# Refining a minibinder against Ap4A hydrolase

The starting design is a 72-residue helical minibinder modelled against diadenosine tetraphosphate (Ap4A) hydrolase from Actinomycetes.

Starting binder: NLSGFEQLVLISRKYAKKNFKKVQNAFRDFLRKGLVSVDEAKFIVMGFSAILSFEQEQELFKVIDEVAEEQQ

Target: MTPEPCPICAKHRGDGPLVGPVLHEDRLVVASLRADGPPGYAFVETRRHVGGLEDLTPDEAAALGRTTSGLARALAAVLPVERVHTFVAGLGVDHLHQHVYVRPRGTPADVPWWPPAPSALALDASTLAVRLRAQLS

Predicted structure:
Amino acid sequence: MTPEPCPICAKHRGDGPLVGPVLHEDRLVVASLRADGPPGYAFVETRRHVGGLEDLTPDEAAALGRTTSGLARALAAVLPVERVHTFVAGLGVDHLHQHVYVRPRGTPADVPWWPPAPSALALDASTLAVRLRAQLS
Amino acid sequence: NLSGFEQLVLISRKYAKKNFKKVQNAFRDFLRKGLVSVDEAKFIVMGFSAILSFEQEQELFKVIDEVAEEQQ
């Protein structure tokens, strides 16, 4: 339980702004593009207000893993991907969300994998969402 | 007793949506005082991406880089 309204719970209820196009949703998880982020930056969120990985049910853990893996495959099919990175931190919002982002092919070797950098790829989030959904279906 | 890392996280949670200038100033102050490292500050920025715009993240990375440059 959070003392402040949870923005992730709110947007899952339809009561707040989305961060970008929804890529996948089921009973346990929602995946969305971060529209203002580099192409392919996404969040995979539990529907339940879960505080951390240690609090997932086995079914939620499986859904998170399947969705993240499926998203990584979709990204690799539509973008020039060297690597898909992922992390869970939980610093800003207590509701569990997994960050998913792309290191593009051709990124110079001296550019670190973190933090996520602005990308030279020019691809509109709505167009990317259409392509990613086609791969995920 | 909270670490500099934990204190900066709490300040950032309190002001991220209310007064982003205060967050920027807190990052600058904590970095200058050595209460957080450059890497710790960058990790905090990454951990707030669910409630910051990407532009706001880039602004915080600029603050971190500016303080790091000052300290050379």

The binder's helix 3 lies across target strands and loops, setting Met46 against target Phe87 and Trp114. From helix 4, Phe54 rests on the target loop around Gly37, and Glu57 forms a salt bridge with target Arg34. Helix 1 reaches the target loop around Leu91.

All structures and outcomes here come from computation, not laboratory measurement. Each mutant carries binder substitutions made on the baseline, the best design so far, and replaces it only by ranking better.

## 1. K42R+A50I

K42R+A50I ranks better and becomes the baseline. On helix 3, Ile50 keeps alanine's contacts with target Phe43 and His97 and also reaches Ile8, while residue 42 shifts from target Trp114 to Pro115. Fuller hydrophobic packing may explain the gain, but neither substitution can be credited alone.

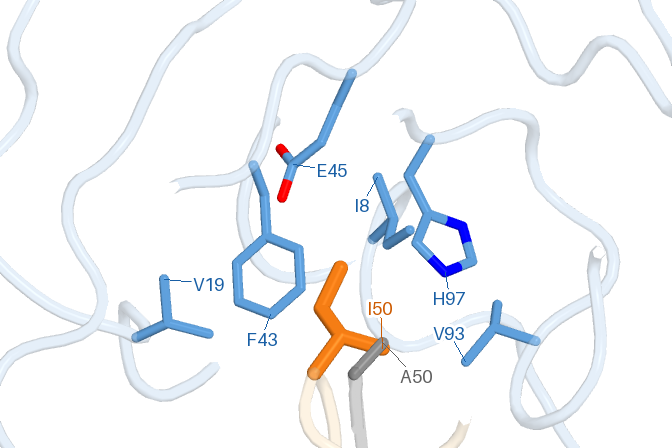
A50I near target Ile8, Phe43 and His97, with the old side chain gray, the new one orange and target residues blue. The close-ups each come from a single predicted structure, whose polar contacts are dashed; the text counts only contacts that most of the models share.

## 2. F43A

F43A is expected to help and is carried forward. The binder's Phe43, on helix 3, lay against target Phe87, Leu91 and Trp114; alanine only grazes the latter two. Binder Gly47 gains a backbone hydrogen bond with target Val93, suggesting that removing bulk lets the helix settle against this loop.

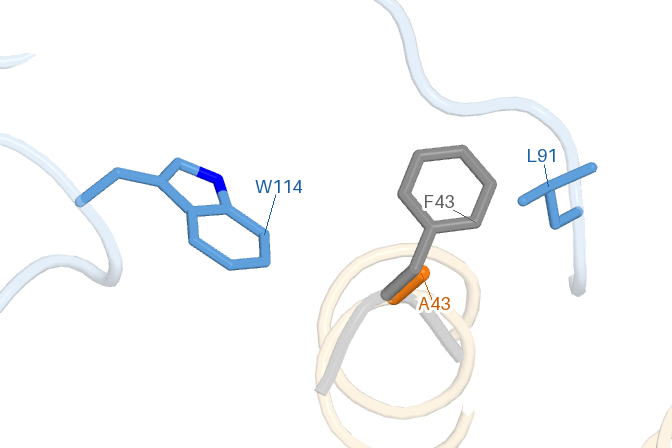
F43A beside target Leu91 and Trp114, with the old binder superimposed on the new pose.

## 3. F54E

Predicted binding is far weaker with F54E. Phe54 spread across target Arg34, Asp36 to Pro38, Tyr41, Ala117 and Pro118. Glutamate retains only the Gly37 contact and the backbone hydrogen bond to Asp36. A flexible, charged side chain seems a poor substitute for a broad ring among prolines.

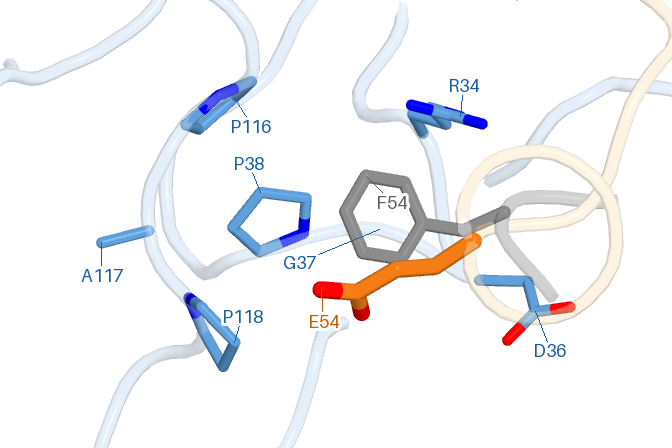
F54E amid target Arg34, Asp36, Gly37, Pro38 and Pro118.

## 4. G47M

G47M brings a large predicted loss. Methionine touches target Leu91 and Gly92 but gives up glycine's backbone hydrogen bond with Val93. A side chain here probably holds helix 3 away from the loop's backbone.

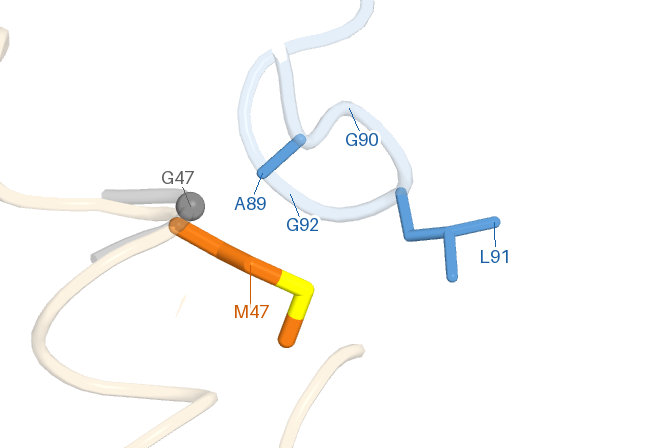
G47M beside the target loop from Ala89 to Gly92.

## 5. G47A+I50D

G47A+I50D ranks far worse. Residue 47 switches its backbone hydrogen bond from target Val93 to Leu91. Asp50 hydrogen-bonds to target Val93 and His97 but loses isoleucine's contacts with Ile8, Phe43 and Glu45. Crowding at 47 and a charge in hydrophobic surroundings at 50 could both contribute.

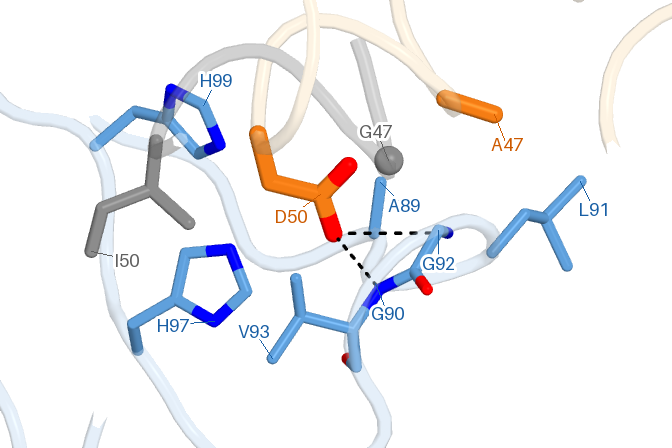
G47A+I50D with target Leu91, Gly92, Val93 and His97.

## 6. Q58V

The Q58V mutant is expected to be a weaker binder. From helix 4, Gln58 hydrogen-bonded to the backbone of target Pro116 and touched Pro118. Valine makes no lasting contact, presumably because it is shorter and has no polar tip.

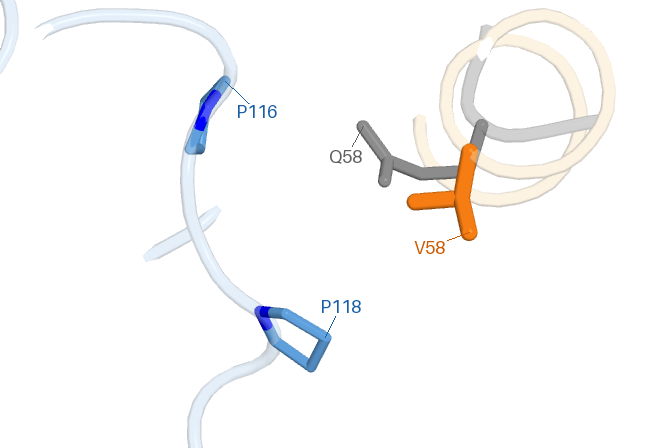
Q58V near target Pro116 and Pro118.

## 7. I51L

I51L gives a predicted gain and joins the baseline. At the end of helix 3, leucine meets target Pro7 and Val93 just as isoleucine did, so its own contacts do not explain the result. Its different branching may adjust the fit: binder Gly47 adds a backbone hydrogen bond with target Gly92, and binder Arg42 reaches target Pro115.

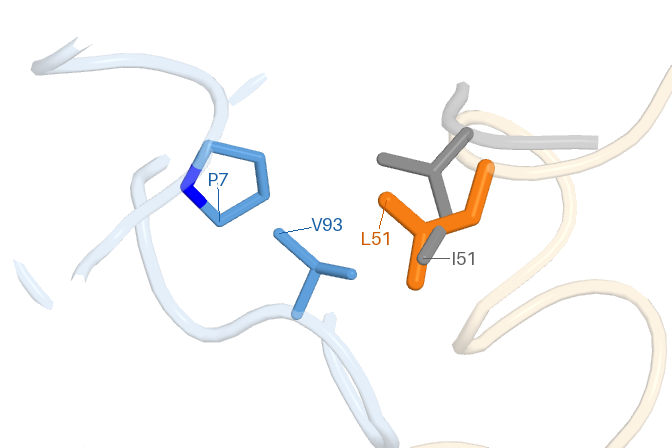
I51L beside target Pro7 and Val93.

## 8. F54Y

F54Y is expected to hurt substantially. Tyrosine hydrogen-bonds to the backbone of target Pro116, but of phenylalanine's broad packing only Pro38 remains, and the backbone bond to Asp36 disappears. The added hydroxyl may not fit without displacing the ring.

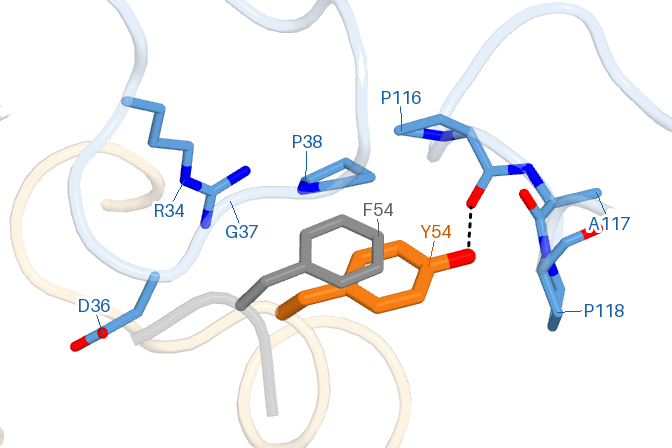
F54Y among target Asp36, Pro38, Pro116 and Pro118.

## 9. S49Q

With S49Q, predicted binding is much weaker. On helix 3, glutamine keeps serine's backbone hydrogen bond to target Arg34 and adds bonds to Tyr41 and His99. These contacts do not explain the loss, though burying a larger polar group might cost more than its bonds repay.

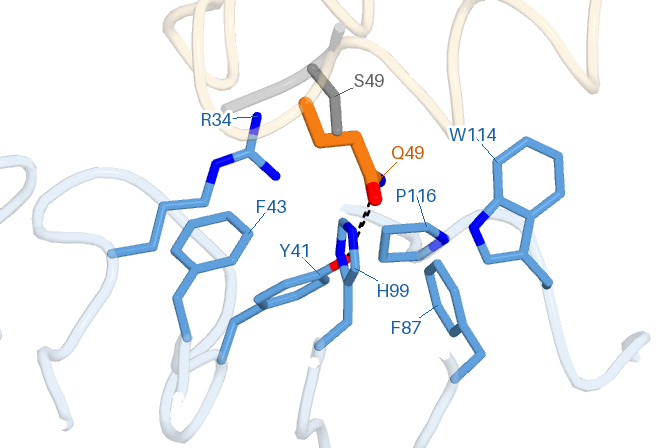
S49Q with target Arg34, Tyr41 and His99.

## 10. L51W

L51W ranks far worse than the baseline. Tryptophan still meets target Pro7 and Val93, but binder Arg42, Met46 and Phe54 lose target Pro115, Pro116 and Tyr41, respectively. The bulky ring may shift the binder enough to loosen distant packing.

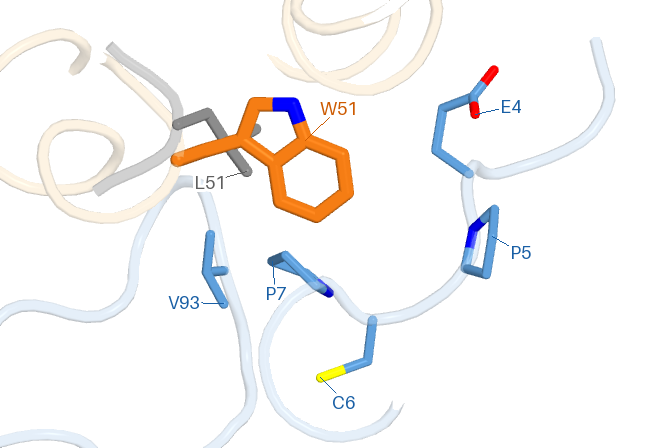
L51W near target Glu4 to Pro7 and Val93.

## 11. R13V+R42L

R13V+R42L produces a predicted loss. On helix 1, Val13 touches target Gly92 but cannot supply arginine's hydrogen bond to its backbone. Leu42 only brushes target Trp114, whereas arginine lay against Trp114 and Pro115. The shorter reach of either replacement could be responsible.

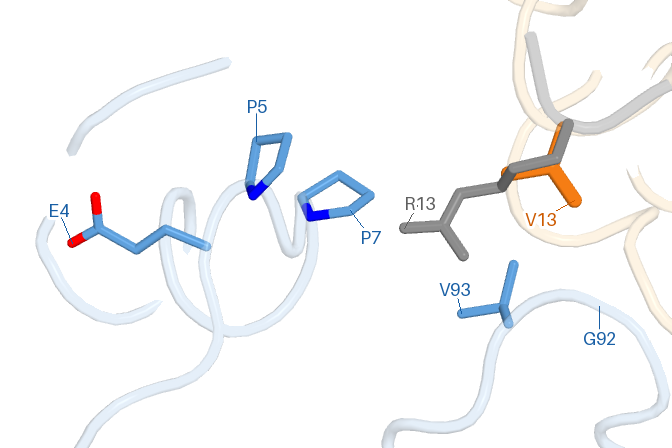
R13V near target Pro7, Gly92 and Val93.

## 12. A43V+L51E

A43V+L51E is expected to be a much weaker binder. Val43 loses alanine's light contact with target Trp114. Glu51 leaves target Pro7 for Gly92 and hydrogen-bonds to the Val93 backbone. Added bulk at 43 or lost nonpolar packing at 51 may matter; this pair cannot separate them.

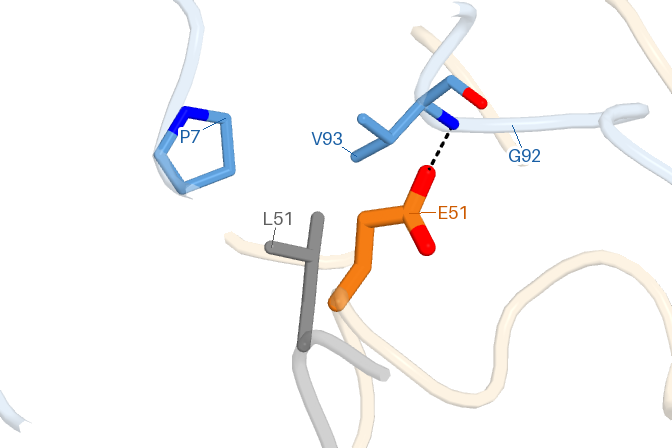
L51E with target Pro7, Gly92 and Val93.

## 13. M46L

A large predicted loss follows M46L. Leucine keeps target Phe87 and Trp114 but trades Pro116 for Ala89. Although both side chains are hydrophobic, slender, unbranched methionine apparently fits better between the target's strand and its proline-rich loop.

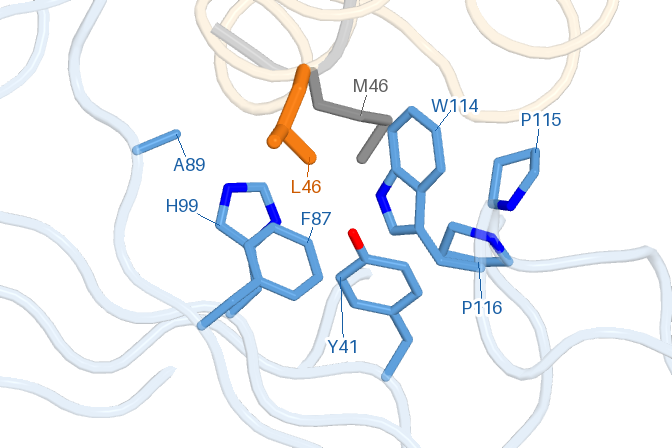
M46L among target Phe87, Ala89, Trp114 and Pro116.

## 14. F5L+F54V

F5L+F54V ranks much worse. On helix 1, Leu5 loses phenylalanine's contact with target Leu91. Val54 holds target Arg34 and Asp36 but misses the rest of the ring's surface. That echoes the other substitutions at 54, although F5L may share the cost.

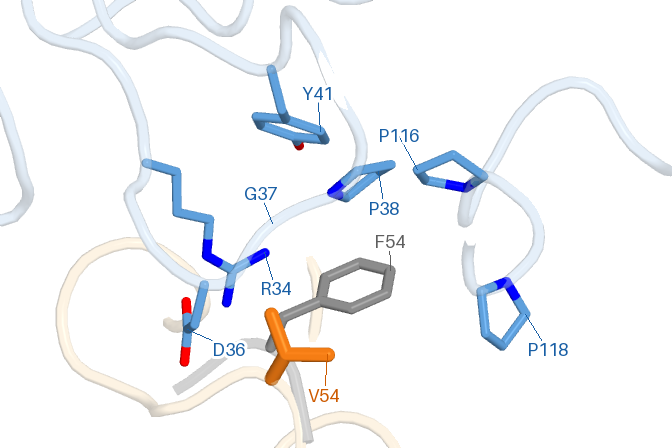
F54V beside target Arg34, Asp36, Pro38 and Tyr41.

## 15. M46W

M46W makes predicted binding far weaker. Tryptophan retains target Phe87 and Trp114 but, like leucine, loses Pro116, and binder Phe54 again loses target Tyr41. Shape seems to matter more here than hydrophobic bulk.

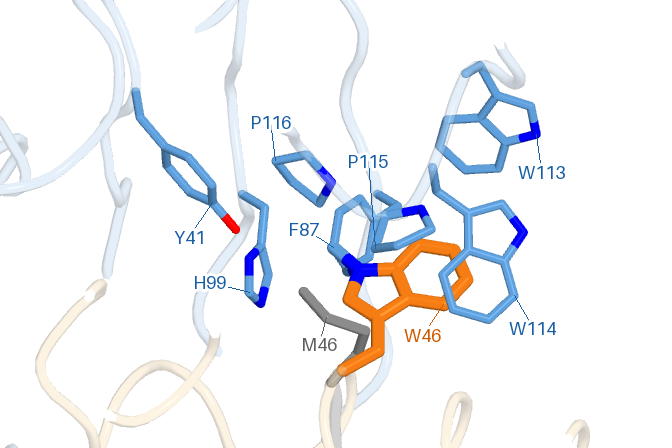
M46W among target Tyr41, Phe87, Trp114 and Pro116.

## 16. A43V

On its own, A43V is expected to hurt greatly. Valine skims target Leu91 but no longer Trp114, and neighbouring binder Arg42 loses target Trp114 and Pro115. This substitution could thus account for mutant 12's loss. Since alanine also outranks phenylalanine, the position appears to need a small side chain.

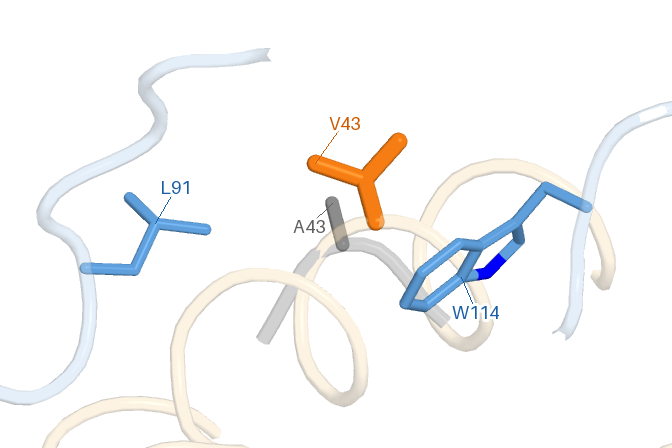
A43V beside target Leu91 and Trp114.

## 17. I50E

Predicted binding is weaker with I50E. Glutamate keeps target Ile8, Phe43 and His97 and forms a salt bridge with Lys11, but loses Val93 and sits close to Glu45. Repulsion between the carboxylates, plus the cost of burying charge, probably outweighs the salt bridge.

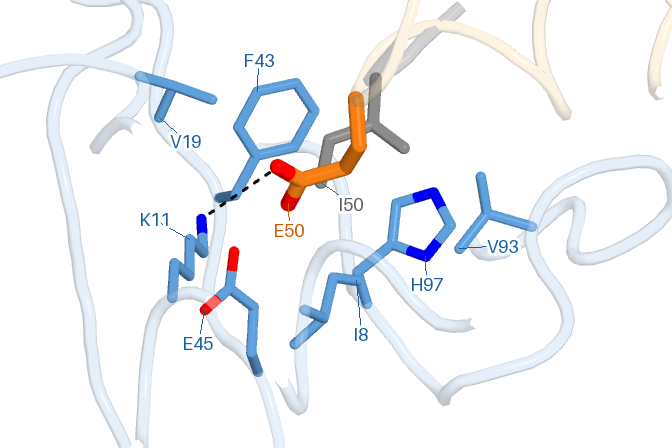
I50E with target Ile8, Lys11, Phe43, Glu45 and His97.

## The final design and what the target wants

The best design is mutant 7, which carries K42R+F43A+A50I+I51L. It ranks far better than the start, and its interface is predicted with confidence.

Final binder: NLSGFEQLVLISRKYAKKNFKKVQNAFRDFLRKGLVSVDEARAIVMGFSILLSFEQEQELFKVIDEVAEEQQ

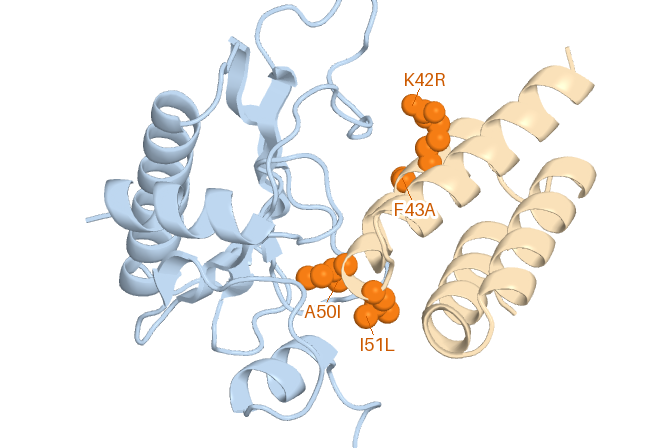
The final complex, with the target pale blue, the binder pale orange and side chains that differ from the start as orange spheres.

The predictions favor closely fitted hydrophobic side chains on binder helices 3 and 4. These are methionine at 46 against target Phe87, Trp114 and Pro116; isoleucine at 50 against target Ile8, Phe43, Val93 and His97; leucine at 51 against target Pro7 and Val93; and phenylalanine at 54 between the target loops bearing Pro38 and Pro118.

Between these anchors they favor small binder residues: Ala43, Ser49 and Gly47, whose backbone bonds with target Gly92 and Val93. Around them, long polar side chains are preferred, namely binder Gln58 and, on evidence from paired substitutions only, Arg13 and Arg42.

The predictions argue against enlarging binder positions 43, 47 or 49, placing negative charge at 50 or a bulky ring at 51, and replacing Met46 or Phe54, even with similar residues. New hydrogen bonds or salt bridges do not appear to compensate for a poorer fit.